Changing a nanobody against an S1 motif domain-containing protein

The target is an S1 motif domain-containing protein from Streptomyces: MSEFSWPDRSQVPTPEAINRSWPSTVAALPLGSHVSGRVVARQPFGVFLLIDGVSNALGLAEITAMPHHMELPAMGAVAGEVIWHADRNRQVKIRLDEWALPNSSRLGTTGCATTAPDPSGNNGE

The starting binder is a nanobody, numbered sequentially along its chain: QVQLQESGGGLVQAGGSLRLSCAASGRILGMVLMGWFRQAPGKEREFVAAVNFTRGKIYNADSVKGRFTISRDNAKNTVSLQMNSLKPEDTAVYYCAALPRGSRSDDTDFYWGQGTQVTVSS

Structure prediction before any mutation:
Amino acid sequence: MSEFSWPDRSQVPTPEAINRSWPSTVAALPLGSHVSGRVVARQPFGVFLLIDGVSNALGLAEITAMPHHMELPAMGAVAGEVIWHADRNRQVKIRLDEWALPNSSRLGTTGCATTAPDPSGNNGE
Amino acid sequence: QVQLQESGGGLVQAGGSLRLSCAASGRILGMVLMGWFRQAPGKEREFVAAVNFTRGKIYNADSVKGRFTISRDNAKNTVSLQMNSLKPEDTAVYYCAALPRGSRSDDTDFYWGQGTQVTVSS
């Protein structure tokens, strides 16, 4: 069984259906929308998704949005944010929730760092 | 645009070796992934090997583990695929693939080379 494959053609919308529905797909999934779905195929560049509620859409969660320390997700249920509409490929690009880091403005702008330095234990005097 | 230049294909007897090379050029802000896919007649293009440029992680298809080694070359945005113990089943057109970092484009998300033929005779 190959770890990496293209989506099974019997399990995903046909290219014709994807093309025909593309305006409706874009309208239903504006940038910033949160979606749920499932990973149906894995490739080194990302994972292909079916998106709940949008039957003729094909999603791709691409590793360009993946934090460096993480691995490609397994097959199965996922959720994420719509970050791009790839018009040429008719793909909805998704950043997965597990890839989202805390808002960097919250991390660096308020001075509310939660990791207080604890320079020493109470050991040894 | 990014352009991929492949080299190293050819005809070889089963058990032999070949080395493929691919260099990416053009407007490249950074490279995220480069690798190789292959396509035999009547089949879909399938993954062979890739290297993640950010983390150095290497991926290999199960069918080529232990026989093929992908590596980054000293030249910027260049990878090689060393193919050893070649079998007739490895006969295919081998395509370089690249995923650069940078601004998104409606024209392309992932770049392919033109392909190089590898033929393994019994």

Every verdict on binding comes from a computed interface, so structures and outcomes alike are predictions, not measurements.

Is binding preserved, improved or reduced following T54V/G102S/D106G? Improved, the prediction says. In the binder's CDR3, Asp106 sat near the target's Asp87, like charge against like. Glycine removes that charge and makes a backbone hydrogen bond to target Trp84. The pose shifts, and binder Thr108 and Asp109 engage target Lys93 and Arg88. In CDR2, Val54 keeps threonine's contact with target His68, while position 102 makes no lasting contact either way. Relief of repulsion is a plausible cause, though no change is isolated. This becomes the working design.

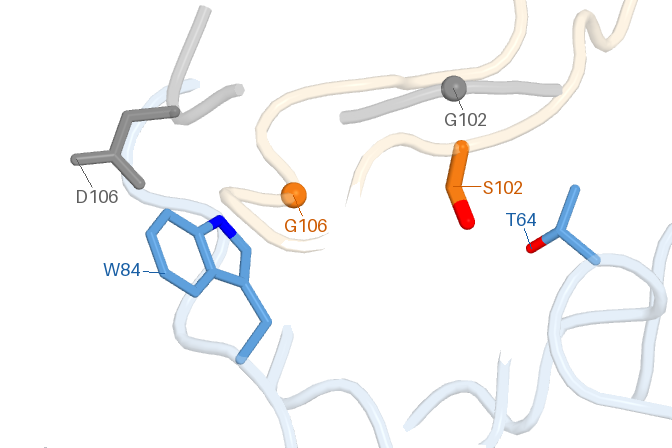
D106G and G102S near target Thr64 and Trp84, with the old binder laid onto the new pose, old side chains gray, new ones orange and target residues blue. Throughout, dashed lines are the polar contacts of just the one model drawn; the text goes by what most predictions agree on, which may be fewer bonds.

What would you expect from L33E/R104Q? Expect much weaker binding, with no reliable pose. The binder's CDR1 Leu33 lay against target Pro44 and Ile63, whereas its CDR3 Arg104 had no stable contact. Putting a charge on that nonpolar patch is the likelier problem. Neither change is kept.

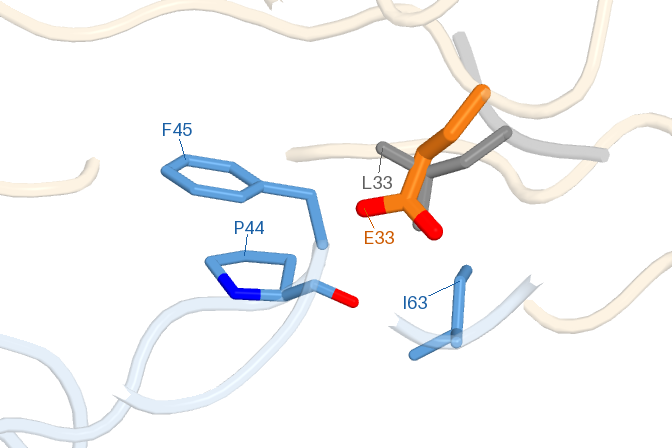
L33E beside target Pro44, Phe45 and Ile63.

How does A50L/N52F/S105G affect the favourability of binding? It is predicted to fall sharply, and no dependable pose emerges. In the binder's CDR2, Ala50 rested on target Pro44 and Asn52 grazed Ile63, so larger side chains may not fit. Ser105 only brushed target Trp84, and glycine there could loosen CDR3. The working design stands.

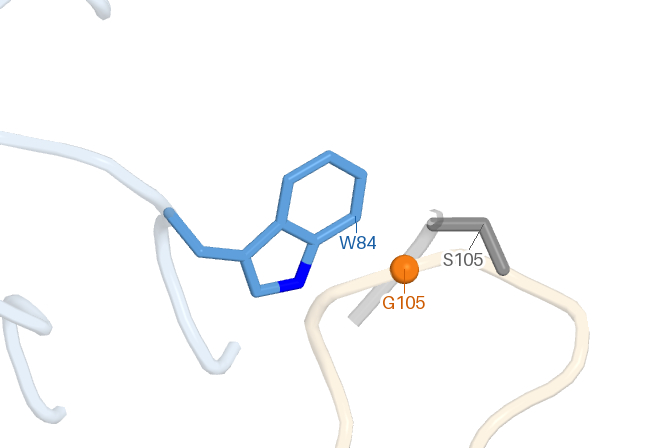
S105G beside target Trp84.

Up, down or flat: binding after Y59F/G106S? Far down, as modelled. The binder's CDR2 Tyr59 touched target Phe4 and Pro44, but phenylalanine holds only Phe4. Binder Ser106 loses glycine's backbone bond to target Trp84, and binder Leu99 loses contact with target Glu62. The loop may need a shape that glycine adopts more easily. Both changes are dropped.

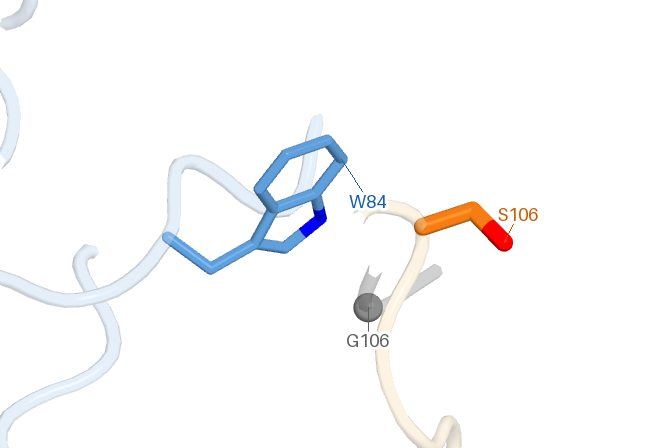
G106S beside target Trp84.

Does Y59V/D107E preserve, improve or reduce binding? It greatly reduces predicted binding. The binder's Val59 keeps target Phe4 but loses Pro44, and the pose moves. In CDR3, the longer Glu107 leans on target Trp84, which aspartate hardly reached. That added contact apparently cannot offset the other effects, and the working design stays.

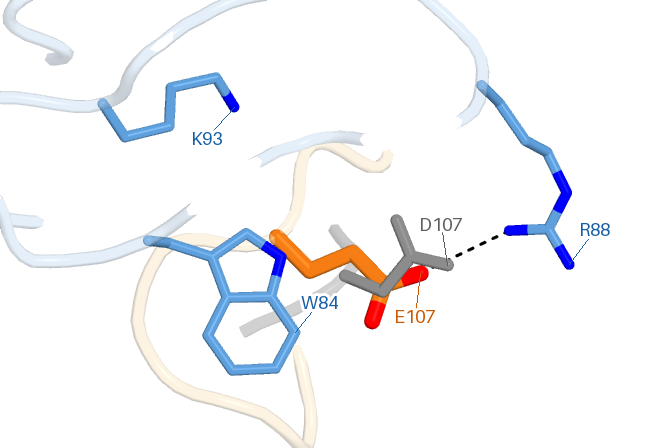
D107E with target Trp84, Arg88 and Lys93.

What should happen with L33M/Y59F? Expect weaker binding. The binder's Met33 keeps target Pro44 and Ile63 and adds Phe45, while binder Phe59 this time retains both Phe4 and Pro44. The contacts do not explain the decline. Methionine's flexibility or the missing tyrosine hydroxyl could matter, and neither change carries forward.

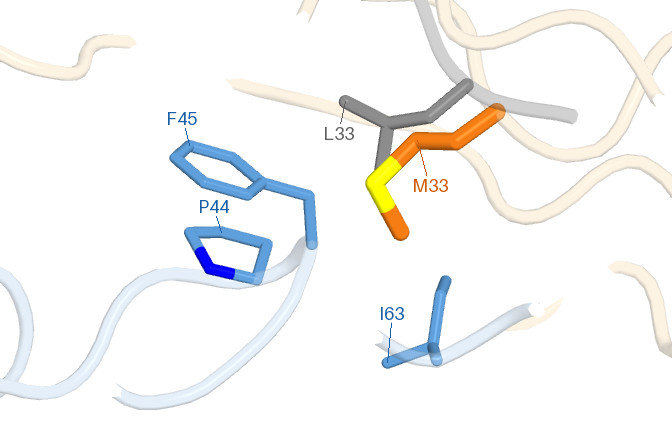
L33M against target Pro44, Phe45 and Ile63.

How is the favourability of binding affected by R55L/Y59D? It drops steeply in the prediction, leaving no trustworthy pose. The binder's CDR2 Arg55 hydrogen-bonded to the backbone of target His68 and Met70 and formed a salt bridge with Glu71. A leucine side chain can do neither. Binder Asp59, meanwhile, puts a charge where a ring met target Phe4 and Pro44. Either could be responsible, and both are discarded.

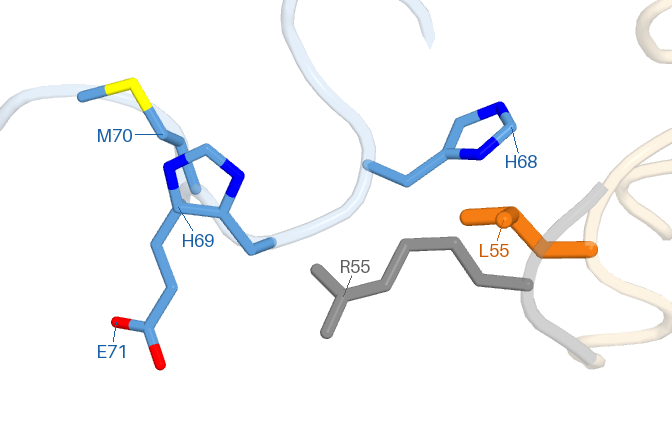
R55L beside target His68, His69, Met70 and Glu71.

Is binding up, down or flat after R101I/S102T/D109S? Down, by the computation. Binder positions 101 and 102 in CDR3 have no lasting target contact before or after. Binder Ser109 gives up aspartate's salt bridge to target Arg88, and the pose shifts. The lost charge pair is the most visible explanation. The working design is unchanged.

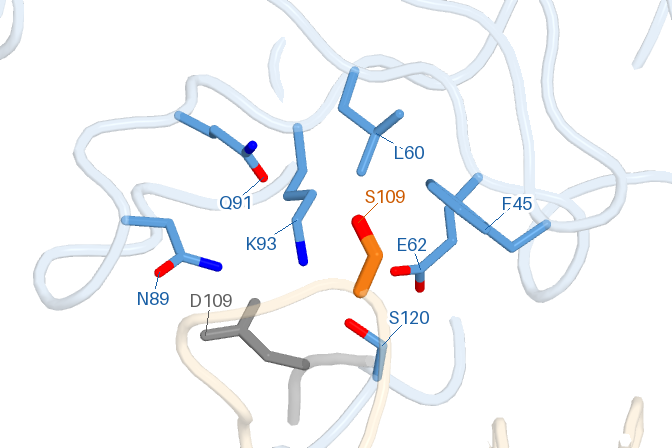
D109S with nearby target residues including Glu62, Asn89 and Lys93.

Following G106P/D107T, is binding preserved, improved or reduced? Reduced, as predicted. The binder's Pro106 touches target Ile83 and Trp84 but loses the backbone bond to Trp84, and binder Thr107 meets target Glu62 and Lys93. In the shifted pose, binder Ser105 settles against target Trp84 and Thr108 bonds to Glu62. As with serine at 106, losing glycine's backbone geometry may outweigh anything gained. The pair is set aside.

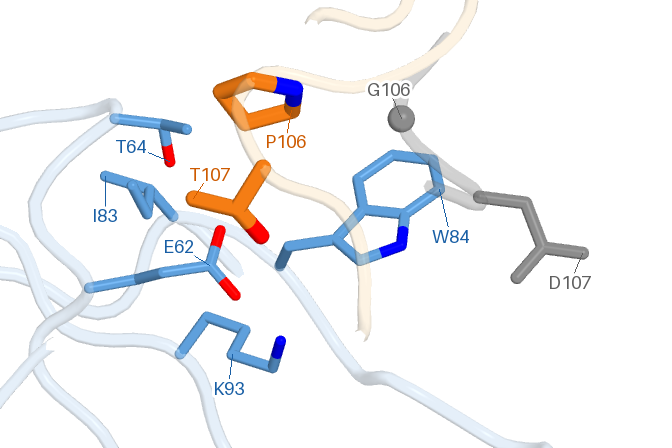
G106P and D107T near target Glu62, Ile83, Trp84 and Lys93, with the old binder laid onto the new pose.

What would you expect if V54F/L99F/F110Y were applied? Probably far weaker binding, the model suggests. The binder's CDR3 Leu99 fitted among target Phe45, Glu62, Ile63 and Thr64, but phenylalanine keeps only Phe45. Binder Phe54 still meets target His68, and Tyr110 adds hydrogen bonds to target Glu62 and the Phe45 backbone. Yet the pose moves, parting binder Arg55 from target Met70 and Glu71, and binder Thr108 from Lys93. The added bulk may pry the surfaces apart, and none of it is kept.

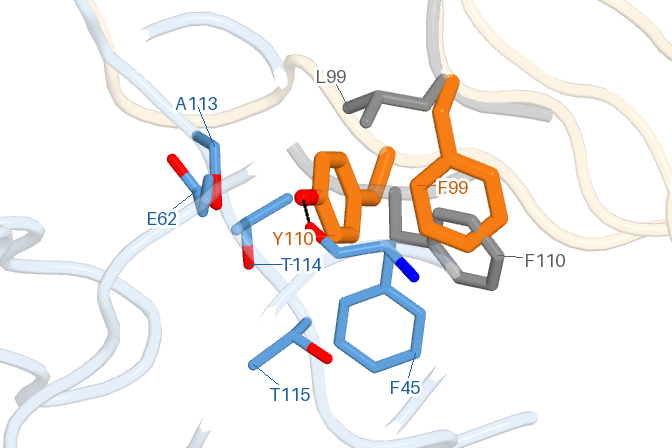
L99F and F110Y near target Phe45 and Glu62, with the old binder laid onto the new pose.

What does S105P/T108A do to the favourability of binding? It goes up in the prediction. The binder's Pro105 makes a backbone hydrogen bond to target Trp84, which serine only skimmed. Binder Ala108 trades a backbone bond to target Lys93 for bonds to Glu62 and Arg88. Between them, Gly106 and Asp107 gain backbone bonds to target Thr64 and Glu62, respectively, while binder Leu33 exchanges target Ile63 for Phe45. A stiffer proline and a smaller alanine may together settle CDR3 against the target. This is the new working design.

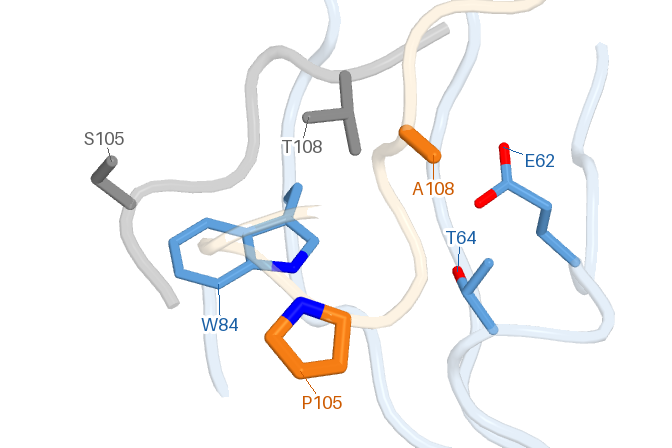
S105P and T108A with target Glu62, Thr64 and Trp84.

Up, down or flat after Y59W/L99E/D107Q? Predicted binding is down. The binder's Trp59 keeps target Phe4 but not Pro44. Binder Glu99 leaves target Phe45 and Ile63 and brings its charge near Glu62. Binder Gln107 still touches target Trp84 but loses aspartate's salt bridges to Arg88 and Lys93. Backbone bonds from binder residues 105 to 108 fall away too. Poorer charge matching plausibly contributes, and the working design holds.

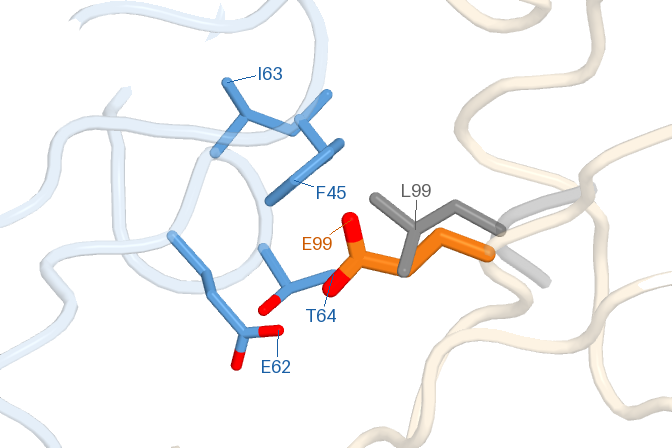
L99E among target Phe45, Glu62, Ile63 and Thr64.

Is binding preserved, improved or reduced by A108S/F110L? Roughly preserved, in the model. The binder's Ser108 makes the same backbone bonds to target Glu62 and Arg88 as alanine, and its Leu110 covers target Phe45 as phenylalanine did. A nonpolar side chain seems sufficient there, ring or not. With no clear gain, this step is not adopted.

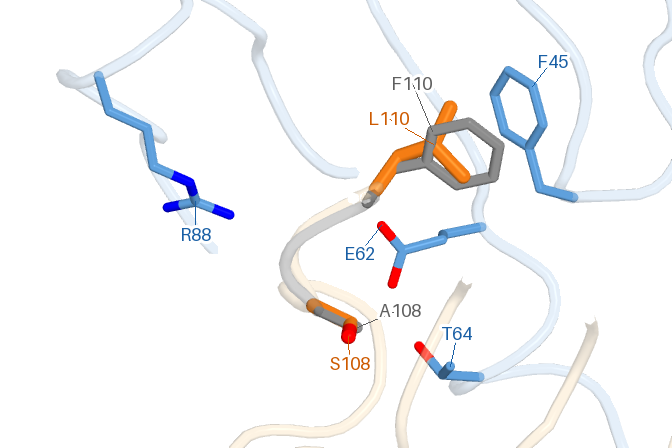
A108S and F110L with target Phe45, Glu62, Thr64 and Arg88.

What would you expect from R55Q/F110L? Expect stronger binding. The binder's Gln55 keeps the hydrogen bonds to the backbone of target His68 and Met70, although arginine's packing against His68 and salt bridge to Glu71 are gone. Binder Leu110 again meets target Phe45, Leu33 regains target Ile63, and framework Asp62 touches target Glu3. The previous step included F110L with little effect, which points to glutamine without proving it. Hydrogen bonding appears to matter more than charge at position 55. Both changes enter the working design.

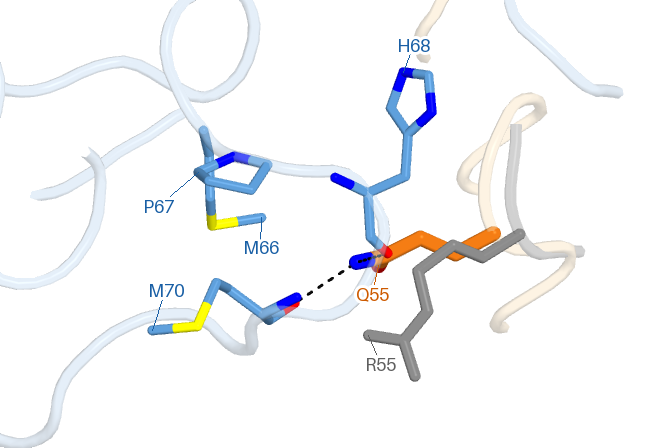
R55Q near target Met66, Pro67, His68 and Met70, with the old binder laid onto the new pose.

How is the favourability of binding affected by I28T/N52D? The computed favourability goes down. Binder position 28 in CDR1 has no stable target contact with either residue, and Asp52 loses asparagine's light touch on target Ile63. The pose shifts, breaking the contacts of binder Gln55, Tyr59 and Asp107 with target Met70, Pro44 and Arg88, respectively (for Asp107, its backbone bond). A charge near that nonpolar surface may be the trigger. Neither change is kept.

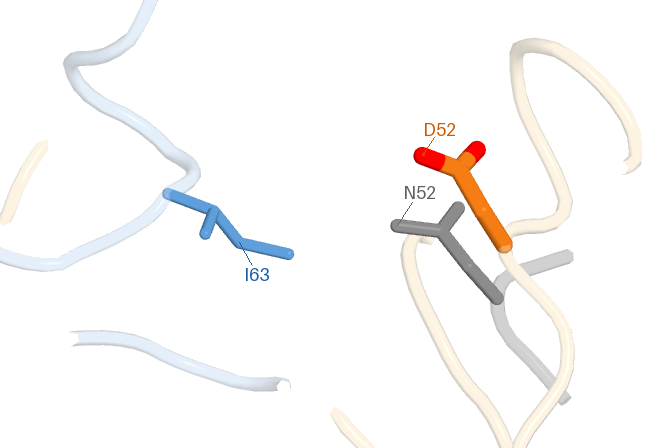
N52D beside target Ile63.

The best design overall carries T54V/R55Q/G102S/S105P/D106G/T108A/F110L and is predicted to bind far better than the starting nanobody: QVQLQESGGGLVQAGGSLRLSCAASGRILGMVLMGWFRQAPGKEREFVAAVNFVQGKIYNADSVKGRFTISRDNAKNTVSLQMNSLKPEDTAVYYCAALPRSSRPGDADLYWGQGTQVTVSS

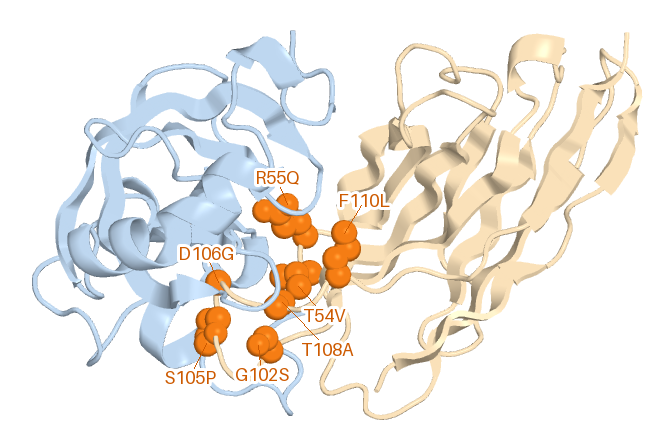
The final complex, target pale blue and binder pale orange, with side chains that differ from the start as orange spheres.

The predictions favor modest nonpolar side chains over the target's Pro44, Phe45 and Ile63: leucine at binder positions 33 and 99, alanine at 50, and leucine or phenylalanine at 110. Binder Tyr59 covers target Phe4 and Pro44, and every step replacing it fares worse, though always with other changes. Framework Phe37, Phe47 and Trp112, never varied, lie against the target's Phe4 and Trp6 region.

In CDR3, the predictions favor Pro105, Gly106 and a small residue at 108, with the loop's backbone bonding to target Glu62, Thr64 and Trp84. Binder Asp107 pairs with target Arg88 and Lys93, and Asp109 with Arg88. In CDR2, a hydrogen-bond donor such as Gln55 suits the backbone of target His68 and Met70, while Lys57 pairs with target Glu71. The changes to avoid, by these predictions, are acids at binder positions 33, 52, 59, 99 and 106, extra bulk at 50, 52 and 99, and loss of the aspartates at 107 and 109.